The starting design was a 63-residue minibinder set against a bacterial amino acid transporter, of which the sequence here may be just one domain. The structures and binding effects were all computed, not measured, and may be mistaken.

Target: MADAEHLIVVPDNIHPWNLVFEVADATDSKAWVLVGGLMVHAHAIRAGVNPPRPTGDIDLLMNMGVHQISAVAGPLQQLGFRPLEPVGGGPLHRFVREDDIVDVMVGTQVRARWAQREVLQVPGARQALARVDWYALQGQTRHVRISVPDELAGKCQGG

Starting design: MNYKFKDKKPKKFQKKMEKLMEKGASKADFLRAMADFFAKNKKFRFLALLFYLEGRDYFKKLQ

Computed backbone of the complex, before any changes:
């Protein structure tokens, strides 16, 4: 068995996909899985669905089995992102550069720290990390590989 | 799903997803509904993984 790689065409110079290319170039993309709204959009593009333009932020779920949080947090800081202190002193998850936002999360069975802060935990991470799809993101000038939780099973297009 | 939503919009969307599943909506319809919801409600995008996994489980059971 091999992980299937699926090609999707996305703009590499338009927010928010430009950030995905930037992060994938600056990190080992095996260190994280794309989640959040862009995960949904990647699957929608593959399925031929015409979704609205995504708003905003990049959500990364860390693959802590083979990488430490620094494998992403360090490169983000080198790109000019700063960790944003949560209001009220909660877990760290958000890195900000001007209007650009990258959120970094870990699974509930993982305790990770960055700059002496616990990193935000999310439920469902084990199920997401257990089965991923790999996408080749084709931009105008660049090509990167990323993973997302695998596609919805089952075929409904024949129906 | 065991997750309890306090906010009206995610709670309403969960019911919409349940109705889509009951009516046998396609994978494409499900993805469109999710993409629309999170494009309009960016503050709830942390819930995208939970909703996505719920859909993945549903379509897996149809196999």
């Amino acid at each position: 068995m091999a992980d299937a790689e699926h090609l999707i065409v996305v703009p590499d110079n338009i927010h928010p996909w430009n950030l995905v290319f930037e992060v994938a170039d600056a990190t080992d993309s095996k260190a994280w899985v794309l989640v959040g709204g862009l995960m949904v959009h990647a699957h929608a593009i593959r399925a031929g669905v015409n979704p609205p333009r995504p708003t905003g932020d990049i959500d990364l779920l860390m693959n802590m089995g083979v990488h430490q949080i620094s494998a992403v947090a360090g490169p983000l800081q080198q790109l000019g992102f700063r960790p944003l202190e949560p209001v009220g002193g909660g877990p760290l998850h958000r890195f900000v550069r001007e209007d650009d936002i990258v959120d970094v999360m870990v699974g509930t069975q993982v305790r990770a720290r960055w700059a002496q802060r616990e990193v935000l935990q999310v439920p469902g991470a084990r199920q997401a990390l257990a089965r991923v799809d790999w996408y080749a993101l084709q931009g105008q000038t660049r090509h990167v590989r990323i993973s997302v939780p695998d596609e919805l099973a089952g075929k409904c297009q024949g129906g | 799903m065991n997750y309890k939503f306090k906010d009206k919009k995610p709670k309403k969307f969960q019911k919409k997803m349940e109705k889509l599943m009951e009516k046998g909506a396609s994978k494409a319809d499900f993805l469109r509904a999710m993409a629309d919801f999170f494009a309009k409600n960016k503050k709830f995008r942390f819930l995208a993984l939970l909703f996505y996994l719920e859909g993945r489980d549903y379509f897996k059971k149809l196999q």

The binder leaned on its second and third helices. The second lay across the target's V40, H43, A44, V49 and P52. The third ran from the target's acidic D57 and D59, past V35 and M39, to the loop spanning P149 to A153. This design was the first incumbent, the best so far, and each mutant was built from and compared with the incumbent of the moment. Replacements always refer to binder positions.

## Mutant 1

The replacements were Q to K at position 14, R to S at 45 and F to H at 46. Q14 had no steady contact, and F46 only grazed the target's M105. R45 formed salt bridges with the target's D57, D59 and D103, but sat near its positive R94.

Predicted binding was far stronger, and this mutant became the incumbent, carrying all three replacements forward. S45 hydrogen-bonded to the target's D59 and G37 backbone, while K14 and H46 made no lasting contact. Position 45 was the likeliest source of the gain, though this mutant alone could not show that.

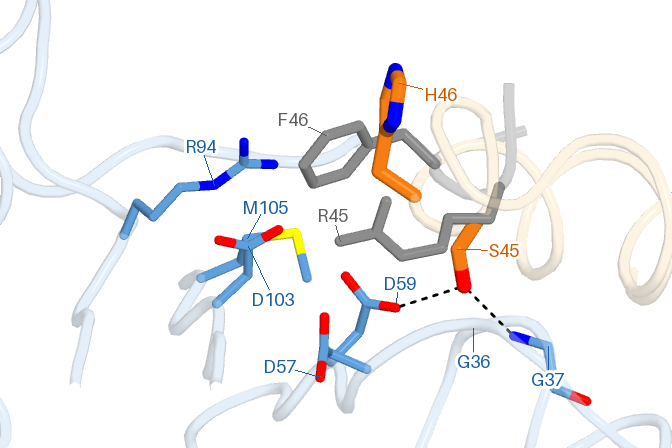
R to S at 45 and F to H at 46 near the target's G37, D59 and M105, with old side chains gray, new ones orange and target residues blue. These views use one predicted model apiece and draw its polar contacts as dashes; the text follows the consensus of the predictions, so the two can differ.

## Mutant 2

R to Y at position 32 replaced a side chain resting against the target's V49. Computed binding went down sharply, and no reliable pose emerged. A rigid ring may fit here less easily than flexible arginine, but there were no contacts to confirm it.

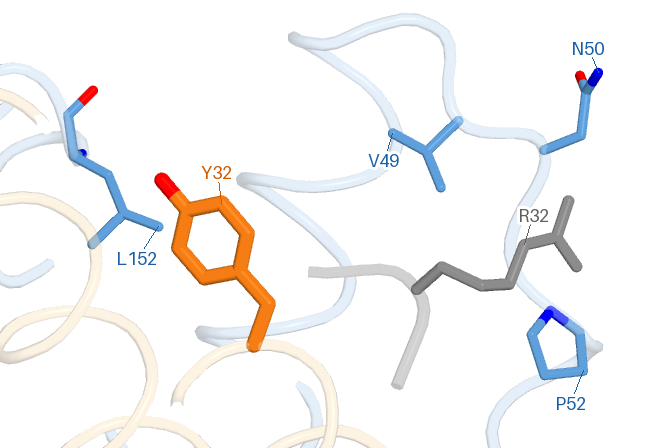
R to Y at 32, overlaid on the earlier pose, with the target's V49 and P52.

## Mutant 3

This combined Y to I at position 3, A to P at 28 and A to S at 48. Y3 touched the target's P123, A28 brushed V49, and A48 sat against G36.

It was a much poorer predicted binder. I3 lost contact, although P28 met the target's V49 and S48 hydrogen-bonded to its G36 backbone. Proline may have strained the second helix, but no replacement could be singled out.

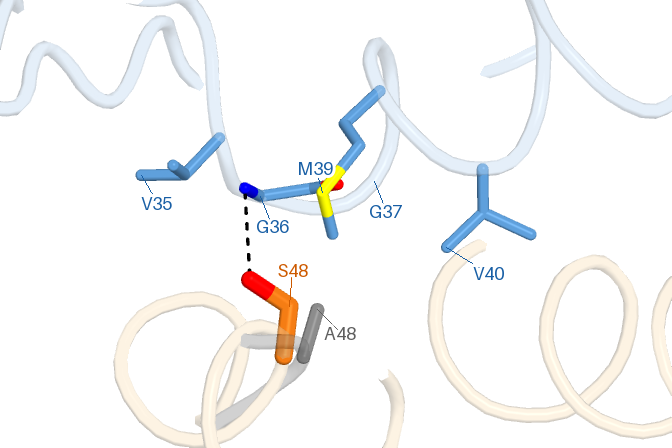
A to S at 48 beside the target's G36 and G37.

## Mutant 4

Next came A to N at position 35, R to K at 56 and Q to D at 63. A35 skimmed the target's V40, P51 and P52, and Q63 touched A153. R56 paired with the target's D150 and hydrogen-bonded to its Q127 and R131 backbone.

Predicted binding was weaker. N35 bonded to the target's H41, and D63 scarcely reached G154. K56 kept the salt bridge but not the backbone bonds. That may have contributed, since lysine lacks arginine's broad, forked array of donors.

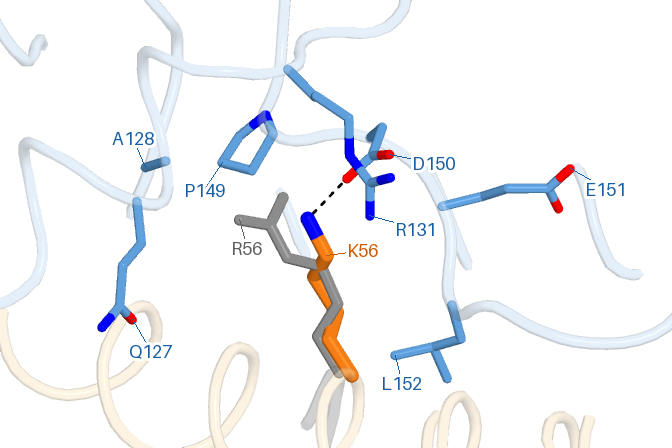
R to K at 56 with the target's Q127, R131 and D150.

## Mutant 5

K to L at position 27 replaced a lysine that salt-bridged the target's E151 and hydrogen-bonded to its L152 backbone. Computed binding went down. Leucine still touched both residues but could form neither bond, suggesting that this acidic edge prefers a positive partner.

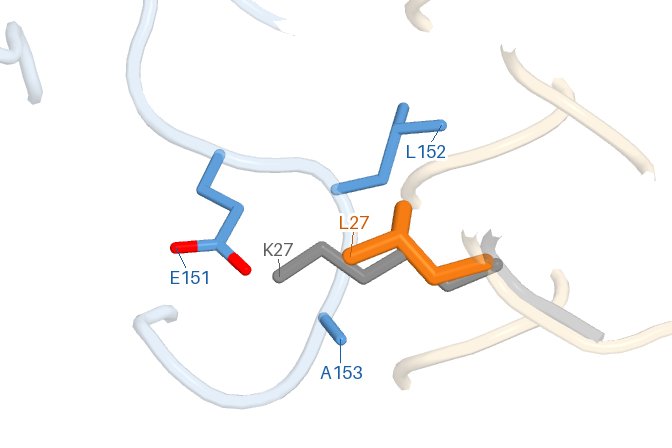
K to L at 27 beside the target's E151 and L152.

## Mutant 6

K to L at position 27 returned, with S to R at 45 and Y to F at 52. K27 bonded to the target's E151 and L152, and S45 to D59 and G37. Y52 lay against the target's M39 and P149, hydrogen-bonding to H43 and the backbone of D150 and L152.

Predicted binding was much weaker. L27 hardly reached the target, R45 regained its salt bridges and its proximity to the target's R94, and F52 stayed in place without hydrogen bonds. Leucine at 27 had already hurt alone, but the others' shares could not be separated here.

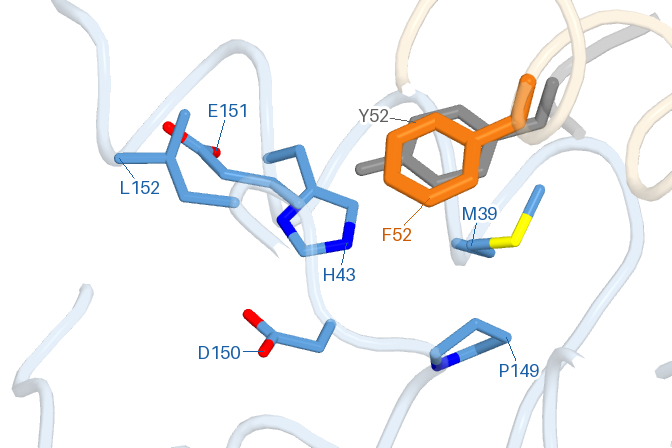
Y to F at 52 among the target's M39, H43 and P149.

## Mutant 7

Here K to L at position 27 joined R to Q at 32 and L to P at 49. K27 paired with the target's E151, R32 touched V49, and L49 nestled against V35 and A128.

The mutant was a far poorer predicted binder, and its pose shifted. L27 lost contact, Q32 made only glancing ones, and P49 retained just the target's V35. Proline lacks the backbone NH a helix needs, so it may have added to the cost at 27.

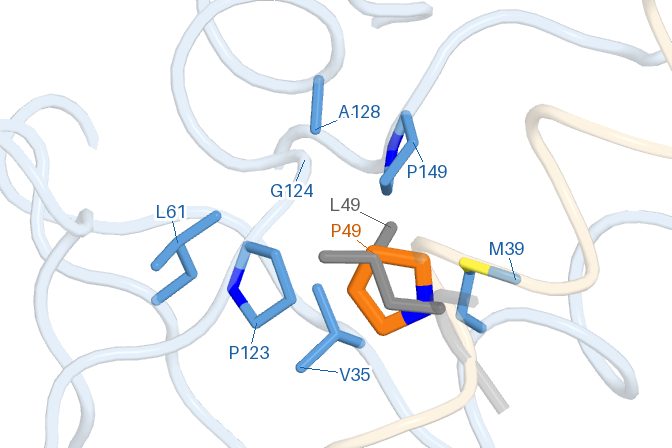
L to P at 49 near the target's V35 and A128.

## Mutant 8

S to R at position 45 was made alone, replacing the serine bonded to the target's D59 and G37. Computed binding went down steeply, even though arginine formed salt bridges with the target's D59 and D103. Its bulk, or repulsion from the target's R94, probably outweighed them. This reversal supported serine as a major part of the first mutant's gain.

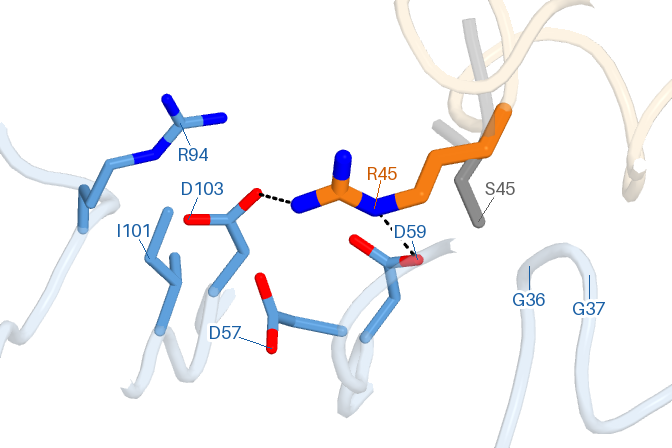
S to R at 45 with the target's D59, R94 and D103.

## Mutant 9

L to R at position 49 replaced the leucine lying against the target's V35 and A128. Predicted binding was far weaker. Arginine kept those neighbors, added V122 and hydrogen-bonded to the P123 backbone. Those additions probably could not pay for stripping water from a charge in nonpolar surroundings.

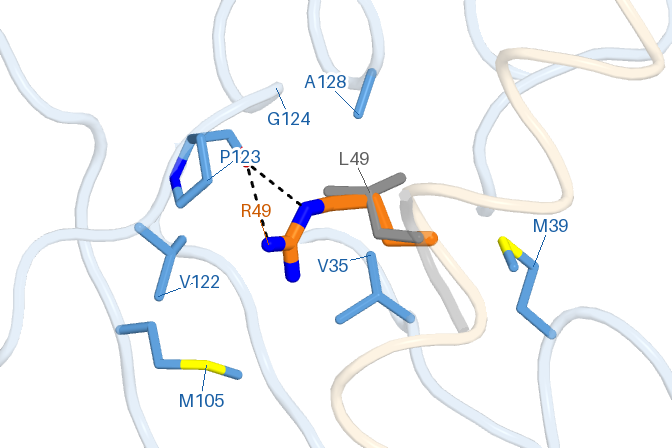
L to R at 49 among the target's V35, V122, P123 and A128.

## Mutant 10

The replacements were A to H at position 39, A to T at 48 and R to A at 56. A39 touched the target's P52 and bonded through its backbone to T55, A48 met G36, and R56 engaged Q127, R131 and D150.

Computed binding went down a long way, with no dependable pose. Crowding at the two former alanines and the loss of arginine's bonds were both plausible causes.

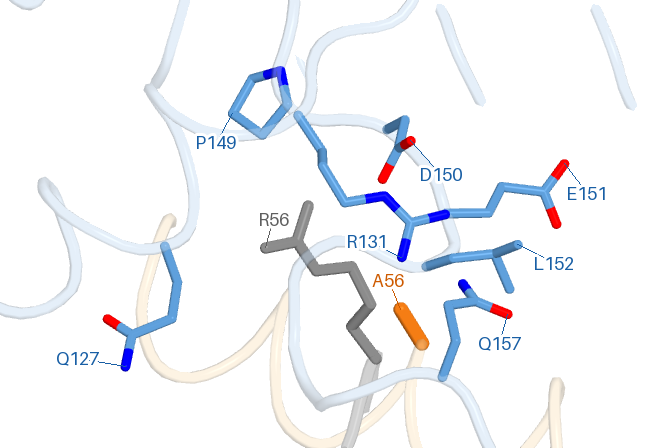
R to A at 56 with the target's Q127, R131 and D150.

## Mutant 11

M to F at position 34 replaced a methionine touching the target's V40. This was a much poorer predicted binder, and the model could not place it with confidence. The stiffer ring may have disturbed the interface or the binder's own core.

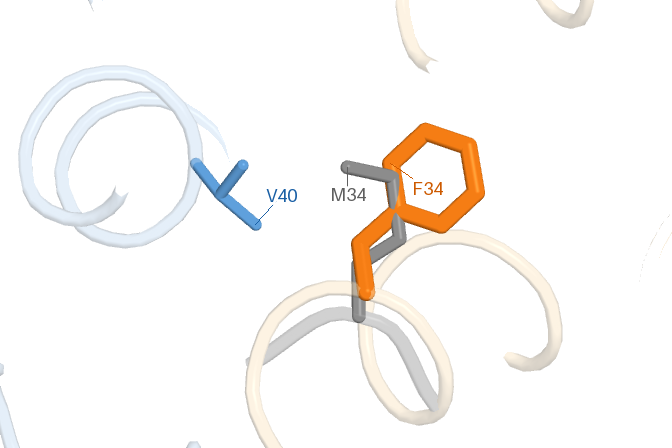
M to F at 34 beside the target's V40.

## Mutant 12

This one carried R to A at position 32, S to T at 45 and Q to M at 63. R32 met the target's V49, S45 bonded to D59 and G37, and Q63 touched A153.

Predicted binding was weaker by a wide margin. A32 only brushed the target's V49, T45 kept just the D59 bond, and M63 stayed against A153. Lost reach at 32 or threonine's extra methyl could have mattered, but neither was isolated.

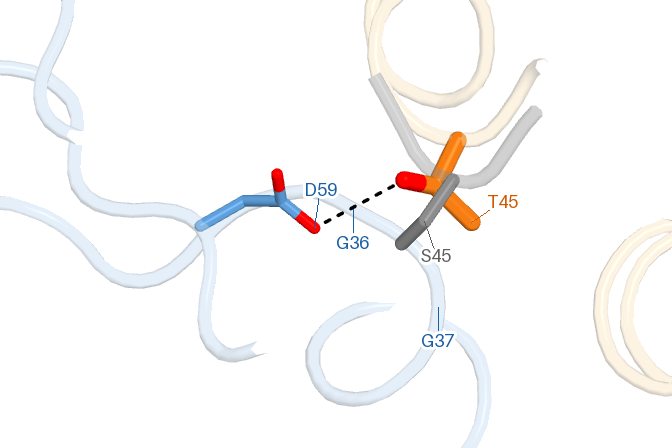
S to T at 45 near the target's G37 and D59.

## Mutant 13

Y to R at position 3 came with R to A at 56 and Q to E at 63. Y3 touched the target's P123, R56 bonded to Q127, R131 and D150, and Q63 met A153.

Computed binding went down heavily. None of the new residues held a steady contact, and the pose moved, taking the binder's K27, F30 and L31 off the target's L152. Losing R56 was a likely contributor, though it never changed alone.

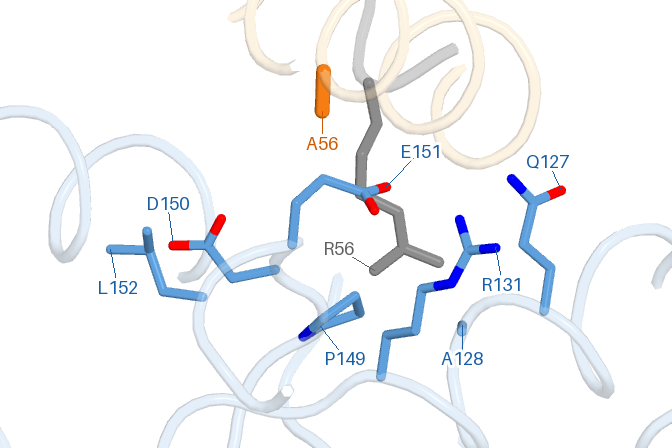
R to A at 56 near the target's Q127, R131 and D150.

## Mutant 14

Y to L at position 52 replaced the tyrosine lodged among the target's M39, H43, P149 and L152 and hydrogen-bonded to H43 and the loop backbone.

Predicted binding was about the same, and the incumbent stayed. Leucine kept only the target's M39 and P149, and the binder's S45 lost its bond to the target's G37. Apparently nonpolar filling sufficed, and those hydrogen bonds were dispensable.

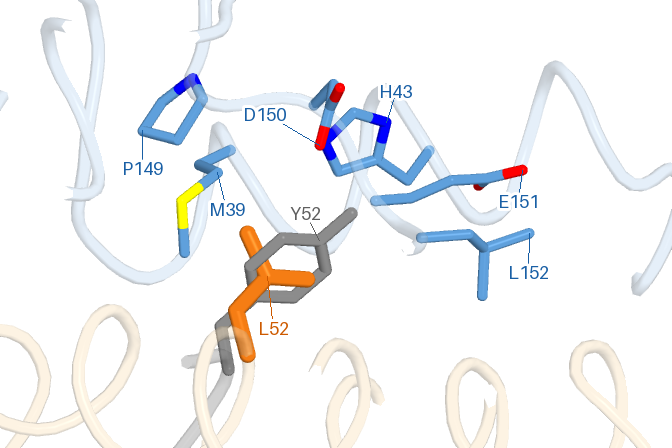
Y to L at 52 with the target's M39, H43 and P149.

## Mutant 15

A to S at position 39 altered the residue that touched the target's P52 and made a backbone hydrogen bond to T55. Computed binding held about level, leaving the incumbent in place. Serine preserved both contacts, presumably because it is small and the bond needs no side chain.

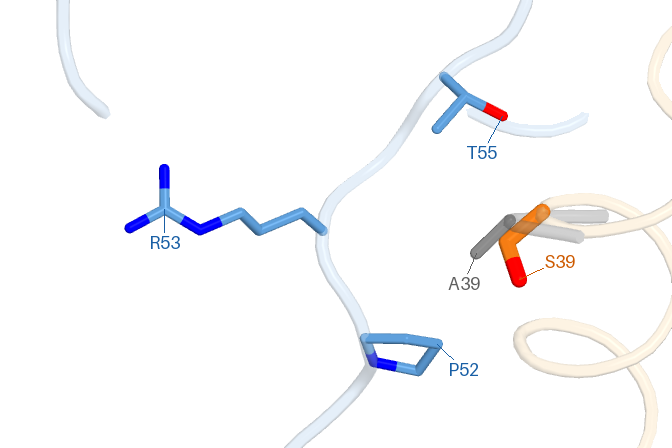
A to S at 39 beside the target's P52 and T55.

## Mutant 16

The replacements were F to L at position 30, L to Y at 49 and Y to M at 52. F30 touched the target's L152, L49 met V35 and A128, and Y52 sat among M39, H43, P149 and L152.

Predicted binding was essentially unchanged, and the incumbent remained. L30 kept the target's L152, and M52 met M39, H43, E151 and L152. Y49 touched V35, M39 and V122 and bonded to the P123 backbone, much as arginine had. That pointed to charge rather than size as arginine's problem, although the accompanying replacements could have compensated.

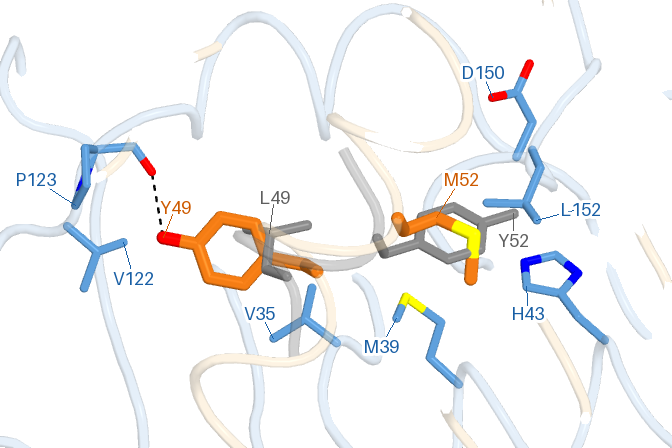
Y to M at 52 and L to Y at 49 with the target's V35, M39, H43 and P123.

## Mutant 17

G to V at position 55 replaced a third-helix glycine that only grazed the target's L152. The mutant was a better predicted binder and became the incumbent. Valine rested against that leucine, probably covering nonpolar surface that glycine had left open. The binder's R56 also reached the target's L152, while F30 lost touch with it.

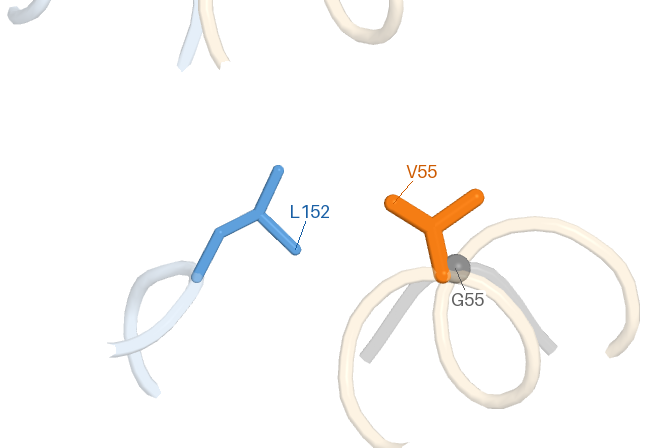
G to V at 55 beside the target's L152.

## What the target wants

The best design overall was mutant 17, with K14, S45, H46 and V55. It had a confidently modelled interface and far stronger predicted binding than the start.

Final design: MNYKFKDKKPKKFKKKMEKLMEKGASKADFLRAMADFFAKNKKFSHLALLFYLEVRDYFKKLQ

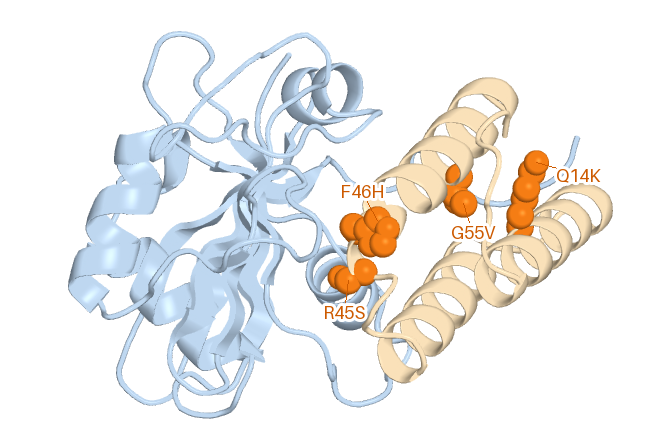
The whole final complex, with the target pale blue, the binder pale orange and side chains that differ from the start as orange spheres.

The predictions favor a small polar serine at binder position 45, facing the target's D59, and valine at 55, against its L152. They favor lysine at 27 for the target's E151 and, less certainly, arginine at 56 for D150 and the nearby backbone. Position 49 suits an uncharged, hydrophobic side chain, 52 accepts leucine as well as tyrosine, and 39 takes alanine or serine. R32 and M34 are best retained.

The predictions argue against arginine at 45 or 49, leucine at 27, tyrosine at 32 and phenylalanine at 34, and more tentatively against proline within the helices. On this surface, they reward a side chain that fits its surroundings more than one that simply adds bonds.